Nanobody substitutions against a Cerrena zonata HicA family toxin

The target was a HicA family toxin of a type II toxin-antitoxin system from Cerrena zonata.

Target sequence: MAEYIFLRPVYFTDMCIMFGRRPTDLSYTFVLQALSACGVGISETTSGHMLRYPVDGQDVTIALHRDHHKAETIPRLTVIKIRNSMRRRWGWSRDTFRVVGDEDNGDD

Starting nanobody sequence: QVQLVESGGGLVQAGGSLRLACIASGRTSNIAYMAWFRQAPGKEREFVAAIRRSSGSTYYGESVKGRFTISRDNAKNTVYLQMNRLKPEDTAVYFCAATNIQDIDPRDESWYVFWGQGTQVTVSS

Structure prediction before any mutation:
């Protein structure tokens, strides 16, 4: 019934910060990588990136704006805005994400 | 979200050929690039080839250009690496990788978030 997104620890950490009580600035590149790991489709736009995720079989898009300063970070307030969009449009919450095992036993 | 499984590795004489396959399963609809990387013992992982899923555009590492060909079958969510005129220095574990991010440098391994377990290719002299 509940659909969880399972993430390796490195990507899980970014999503936990984003959906936490007090998000911080995040690396722009690391957020793109974490979203890719969540199954989000990502394409470049003139002002940042377009994010696509299927909801009930249809792609729903969210824009991620990149500051004019060519910042390597996403400011906290922008993290909050994008997280709120993901809640509304994709139905994501902190409970959506699950970490796959802390120790790597998948190489066998 | 995405599982990648490589096949087709093995032992081959120098000058021979092998064809690797990588099958993607799971949430594959947003895959933007699929790529091959390789790692020989004691060396850093090296870019081999990539293909952009939407356009079919291909990219090759300098050491394999002209000898290796990457191709795709989007209906089967599979990419292939045809390796011709193999040399002992091509001996490595070959990894399939994928990313959902478009408009990247496909040779940069940091963009790839899904990885297979690898398949061994050994080229004997």
């Amino acid at each position: 019934m509940a659909e969880y997104i399972f993430l390796r620890p490195v990507y899980f950490t970014d999503m936990c910060i984003m959906f936490g009580r007090r998000p911080t600035d995040l690396s722009y590149t690391f957020v793109l990588q974490a979203l890719s790991a969540c199954g989000v489709g990502i394409s470049e736009t003139t002002s940042g990136h377009m994010l696509r995720y299927p909801v009930d079989g249809q792609d729903v898009t969210i824009a991620l704006h990149r500051d004019h300063h060519k910042a390597e970070t996403i400011p906290r307030l922008t993290v909050i805005k994008i997280r709120n969009s993901m809640r509304r449009r994709w139905g994501w919450s902190r409970d959506t994400f699950r970490v796959v095992g802390d120790e790597d036993n998948g190489d066998d | 979200q995405v599982q990648l499984v490589e096949s087709g590795g093995g032992l081959v004489q120098a000058g021979g050929s092998l064809r690797l396959a990588c099958i993607a399963s799971g949430r594959t609809s947003n895959i933007a690039y699929m790529a091959w990387f390789r790692q020989a013992p004691g060396k850093e992982r090296e870019f081999v080839a990539a293909i952009r899923r939407s356009s079919g555009s291909t990219y090759y590492g300098e050491s394999v250009k002209g000898r290796f060909t990457i191709s795709r079958d989007n209906a089967k969510n599979t990419v292939y690496l045809q390796m011709n005129r193999l040399k002992p220095e091509d001996t490595a574990v070959y990894f399939c990788a994928a990313t959902n991010i478009q408009d990247i440098d496909p040779r940069d391994e940091s963009w790839y978030v899904f990885w297979g377990q690898g398949t061994q290719v050994t080229v004997s002299s």

The site combined a helical surface (Tyr11, Thr29, Leu32, Gln33, Ser36, Ala37), a loop (Gly39, Val40) and a strand running from Gly41 to Glu44. The nanobody reached it mainly through CDR3, with further contacts from CDR1. Numbering is sequential along each chain and follows no antibody scheme. All structures and outcomes here were computed, not measured. Each variant was built on and compared with the reference, meaning the best design up to that point.

Asn30Leu/Asn100Tyr replaced two binder asparagines. Asn30 in CDR1 had hydrogen-bonded to the target's Gly39 backbone and rested against Val40 and Gly41, while Asn100 in CDR3 had bonded to Ser36, Val40 and Ile42. The variant was predicted to bind far less tightly than the reference. It could not be placed reliably, perhaps because neither larger side chain could reproduce an amide's bonds to the target backbone.

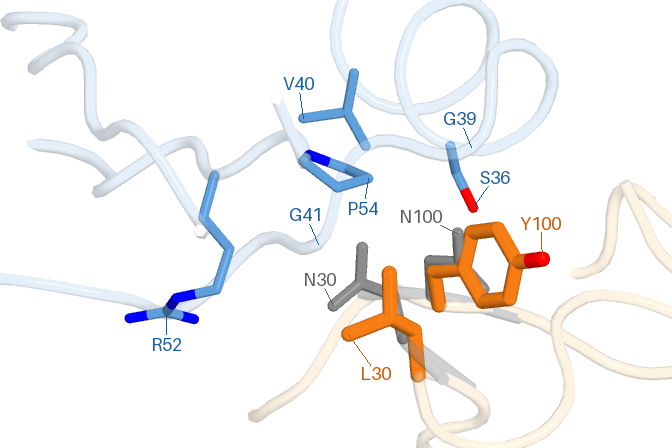
Asn30Leu/Asn100Tyr near target Ser36, Gly39, Val40 and Gly41, with old side chains gray, new ones orange and target residues blue. The close-ups each come from a single predicted structure, whose polar contacts are dashed; the text follows the consensus of the predictions, so the two can differ.

Asn100Pro/Phe114Glu changed the same CDR3 asparagine and a phenylalanine that lay against target Ala37. The binding outlook was strongly negative, with no dependable pose. Proline lacks a backbone NH and restricts the loop, which may have disturbed the pairing with target Ile42, although Glu114 could also have contributed.

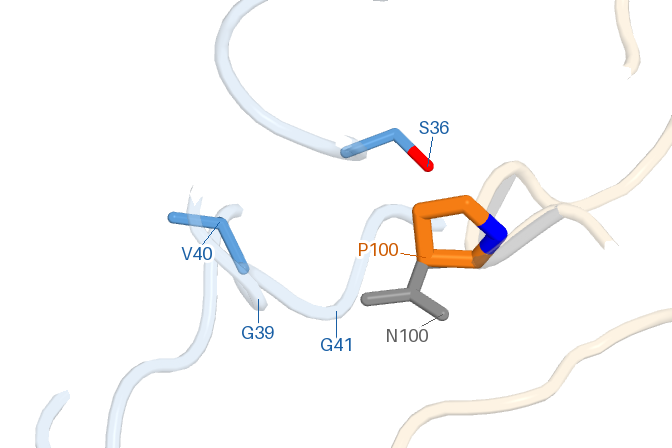
Asn100Pro laid onto the reference pose, beside target Ser36, Gly39, Val40 and Gly41.

Val113Leu lengthened a CDR3 side chain nestled among target Tyr11, Gln33, Ser36 and Ala37. Much weaker binding was expected, and the complex became uncertain. Since this was the only substitution, it suggested a pocket with little room for an extra carbon or different branching.

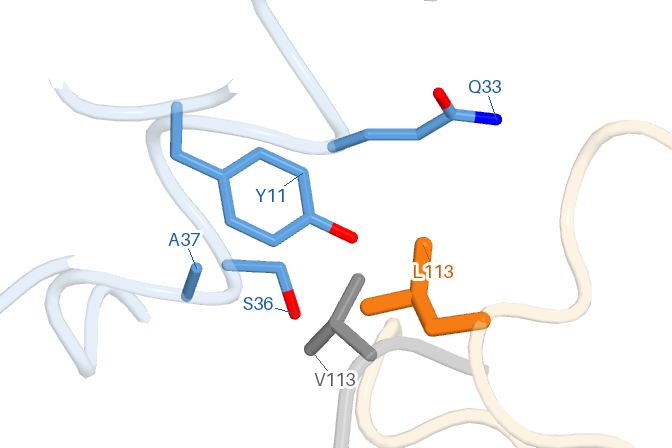
Val113Leu among target Tyr11, Gln33, Ser36 and Ala37.

Gln102Ser/Phe114Arg altered two CDR3 residues. Gln102 had paired backbone to backbone with target Ile42 and leaned on Ile42 and Ser43, and Phe114 had touched Ala37. This variant was predicted to bind far more tightly and became the reference. Ser102 kept the pairing and added a hydrogen bond to the Ile42 backbone, while Arg114 bonded to the Ala37 backbone. Trading packing for bonds to exposed backbone plausibly helped, but neither substitution could be credited separately.

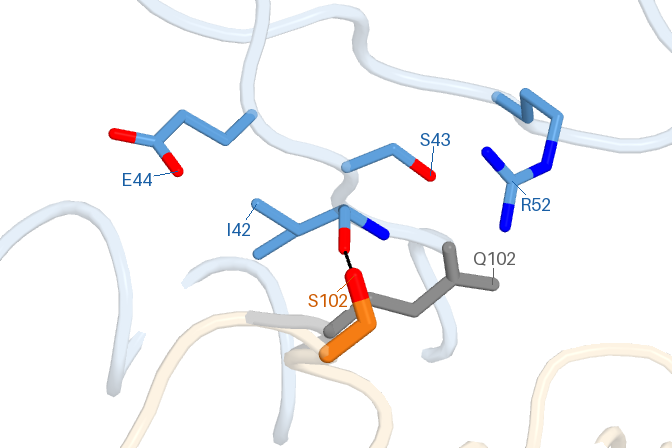
Gln102Ser beside target Ile42, Ser43 and Glu44.

Arg27Lys/Asn100Lys introduced two lysines. In the new reference, Arg27 of CDR1 made a salt bridge with target Glu3 and a hydrogen bond to Tyr53, and Asn100 bonded to Ser36, Gly39, Val40 and Ile42. The modelled outlook was much poorer, and no convincing pose emerged. Lys27 preserved the charge, so the likelier cause was a long, charged side chain in the close quarters of position 100.

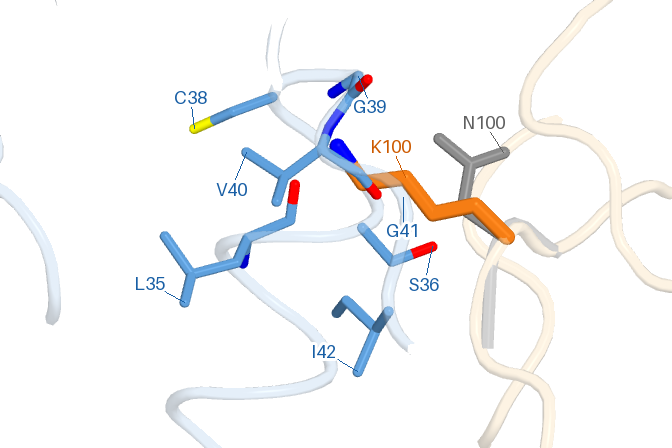
Asn100Lys laid onto the reference pose, near target Ser36, Gly39, Val40 and Ile42.

Tyr112Ile/Val113Leu paired a CDR3 tyrosine that had no steady contact with the valine beside target Tyr11 and Ala37. Far weaker binding was expected, again without a reliable complex. Leu113 had done as much alone, so Ile112 evidently offered no rescue.

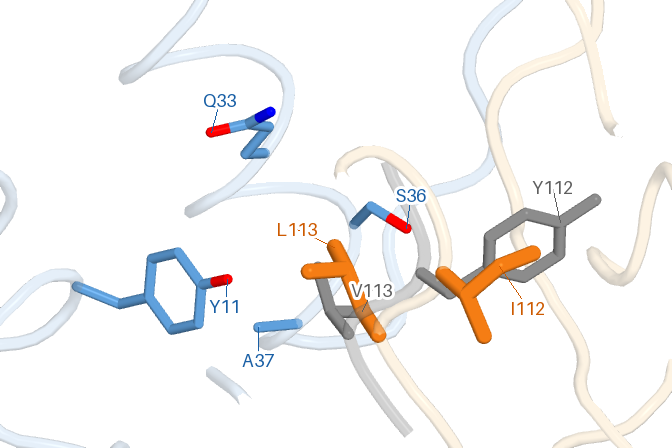
Tyr112Ile/Val113Leu with target Tyr11, Gln33, Ser36 and Ala37.

Asn100His/Ser102Val changed both binder residues that paired with the target's Ile42 backbone. The variant was predicted to bind much less tightly, and its placement was unresolved. The histidine ring may have crowded the end of the target helix, and valine had no hydroxyl to offer Ile42.

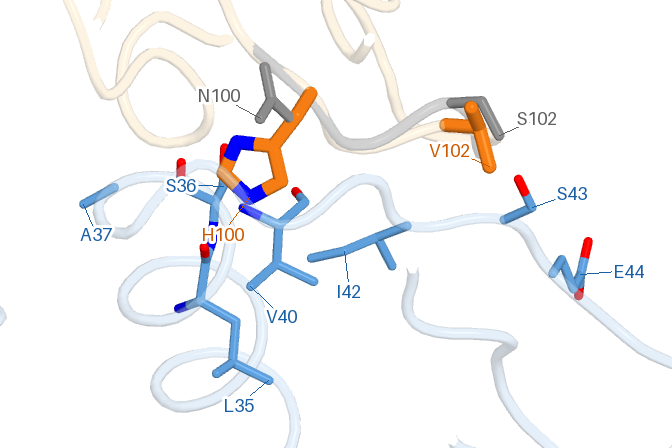
Asn100His/Ser102Val laid onto the reference pose, near target Ser36, Val40, Ile42 and Ser43.

Thr99Phe/Val113Ile enlarged a CDR3 threonine that only grazed target Ser36 and the valine in the adjoining pocket. The binding outlook was sharply negative, with no trustworthy pose. Isoleucine might have overfilled the pocket as leucine appeared to, but the new phenyl ring was an equally possible cause.

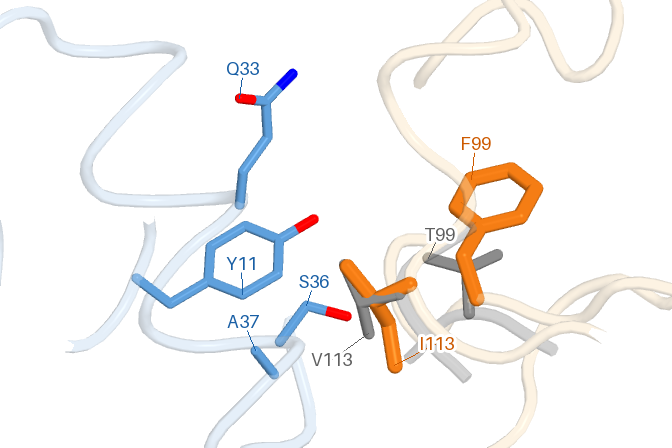
Thr99Phe/Val113Ile with target Tyr11, Gln33, Ser36 and Ala37.

Asn100Ile/Asp103Lys replaced the asparagine at the target loop and a CDR3 aspartate that hydrogen-bonded to target His49 while lying against the like-charged Glu44. Much weaker binding was expected, and the nanobody found no settled position. Lysine might have seemed a good partner for Glu44, but any benefit could have been hidden by a branched hydrophobic residue at 100 or by loss of the His49 bond.

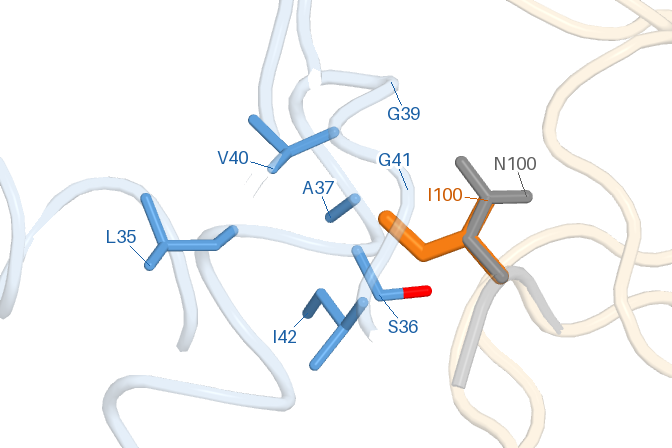
Asn100Ile laid onto the reference pose, near target Ser36, Gly39, Val40 and Ile42.

Arg27Pro/Ser55Asp removed the arginine that engaged target Glu3 and Tyr53 and changed a CDR2 serine with no lasting contact. The variant was predicted to bind more tightly and was carried forward as the reference. Neither new residue touched the target consistently, so the contacts did not explain the gain. Proline may have stiffened CDR1, and in this pairing the salt bridge was dispensable.

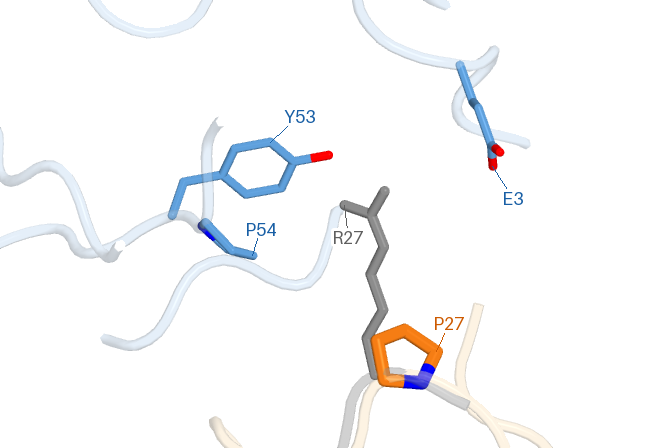
Arg27Pro with target Glu3, Tyr53 and Pro54.

Asn30Gly/Asn100Gly removed both side chains bonded to the target's Gly39 backbone, with Asn30 by now also reaching Arg52. The modelled binding outlook was roughly neutral, and the reference was kept. Gly30 only brushed the target, but Gly100 retained its backbone bonds to Ser36 and Ile42. Elsewhere, binder Ile101 gained contact with Gln33, and Arg114 bonded to the Phe6 backbone, possibly compensating. Fit and backbone geometry thus seemed to matter more at position 100 than the amide itself.

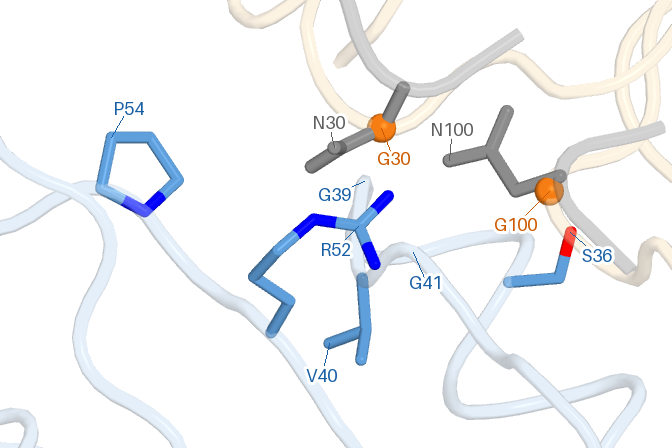
Asn30Gly/Asn100Gly beside target Ser36, Gly39, Val40, Gly41 and Arg52.

Asp103Leu/Arg114Tyr replaced the binder residues bonded to target His49 and the Ala37 backbone. Far weaker binding was expected, and no pose was credible. Losing polar anchors at two separate points was a plausible cause, though their shares remained unknown.

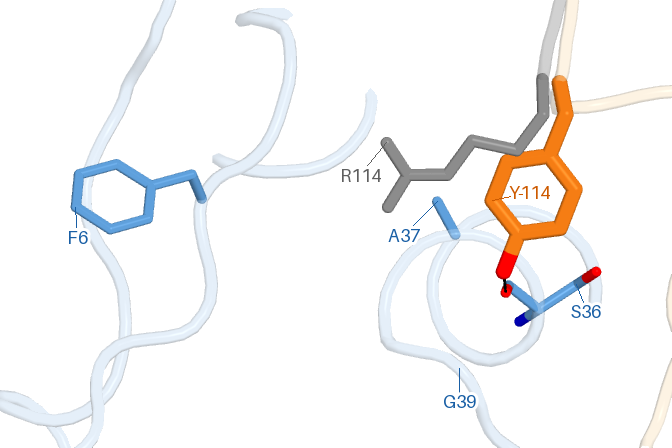
Arg114Tyr near target Phe6, Ser36, Ala37 and Gly39.

Val113Thr exchanged a methyl for a hydroxyl in the pocket formed by target Tyr11, Gln33, Ser36 and Ala37. The variant was predicted to bind more tightly and became the reference. Thr113 kept all the valine's packing and added a hydrogen bond to Ser36, while binder Ile101 gained contact with Gln33. Threonine probably suited this partly polar pocket by supplying a bonding group without extra bulk.

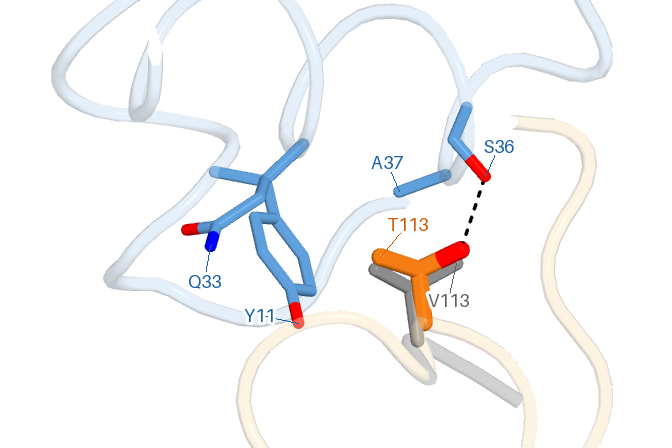
Val113Thr among target Tyr11, Gln33, Ser36 and Ala37.

Asn30Gly/Arg114Ile removed the asparagine bonded to target Gly39 and Arg52 and the arginine bonded to Ala37. The computed outlook for binding was strongly negative. A pose survived, but Gly30 merely skimmed Gly41, and Ile114 made no steady contact. Because Gly30 had been tolerated alongside Gly100, suspicion fell on losing Arg114, which may have been compensating in that earlier variant.

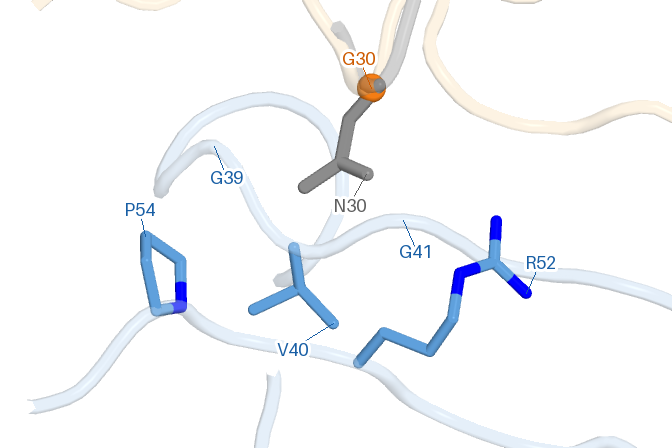
Asn30Gly beside target Gly39, Val40, Gly41 and Arg52.

Ile101Gln/Asp103Tyr changed a CDR3 isoleucine packed against target Leu32, Gln33, Ser36 and Ile42, together with the aspartate beside Glu44 and His49. Much weaker binding was expected, and the arrangement of the complex was uncertain. Glutamine was probably a poor match for the hydrophobic Leu32 and Ile42, although the bulky Tyr103 may have shared responsibility.

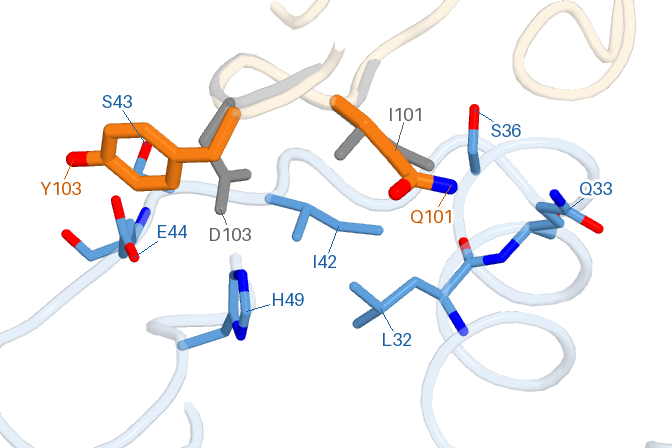
Ile101Gln/Asp103Tyr laid onto the reference pose, near target Leu32, Ile42, Glu44 and His49.

Thr113Ala shortened the binder residue that filled the helical pocket and bonded to target Ser36. The variant was predicted to bind less tightly than the reference. Ala113 touched only Tyr11 and Ala37, and the binder also lost the Asn30 bond to Arg52 and the Ile101 contact with Gln33. Underfilling the pocket appeared costly, though less disruptive than introducing leucine had been.

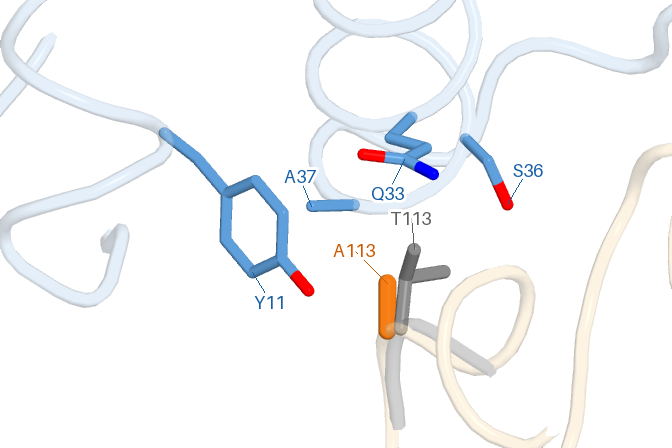
Thr113Ala among target Tyr11, Gln33, Ser36 and Ala37.

The best design overall carried Arg27Pro/Ser55Asp/Gln102Ser/Val113Thr/Phe114Arg. It had a confidently modelled interface and was predicted to bind far better than the starting nanobody.

Final nanobody sequence: QVQLVESGGGLVQAGGSLRLACIASGPTSNIAYMAWFRQAPGKEREFVAAIRRSDGSTYYGESVKGRFTISRDNAKNTVYLQMNRLKPEDTAVYFCAATNISDIDPRDESWYTRWGQGTQVTVSS

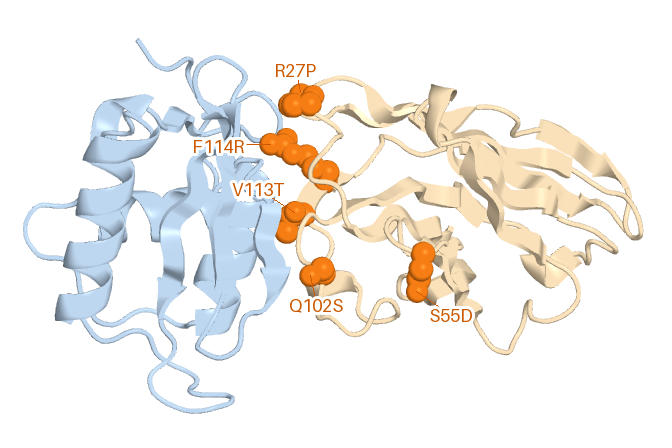
The whole final complex, with the target pale blue, the binder pale orange and side chains differing from the start shown as orange spheres.

Overall, the predictions favored a close-fitting CDR3 that hydrogen-bonded to the target's exposed backbone. Binder positions 100 and 102 paired with target Ile42, with asparagine or possibly glycine at 100 and a small polar serine at 102. Between them, hydrophobic Ile101 covered Leu32 and Ile42. Position 113 had the clearest preference, supported by single substitutions: a valine-sized side chain, best of all threonine with its bond to Ser36. The favored design also used Arg114 at the Ala37 backbone, Asp103 at His49 and Asn30 at Gly39 and Arg52, though none was tested alone. Its Ser110 and Trp111 met the helix at Gln33 and Thr29, and framework Gln1 reached Ile5, Phe6 and Ala37, but these positions were never varied.

The predictions argued most directly against leucine or alanine at 113. Paired substitutions also cautioned against bulky residues or proline at 100, a polar residue at 101, and giving up the hydrogen bonds at 103 and 114.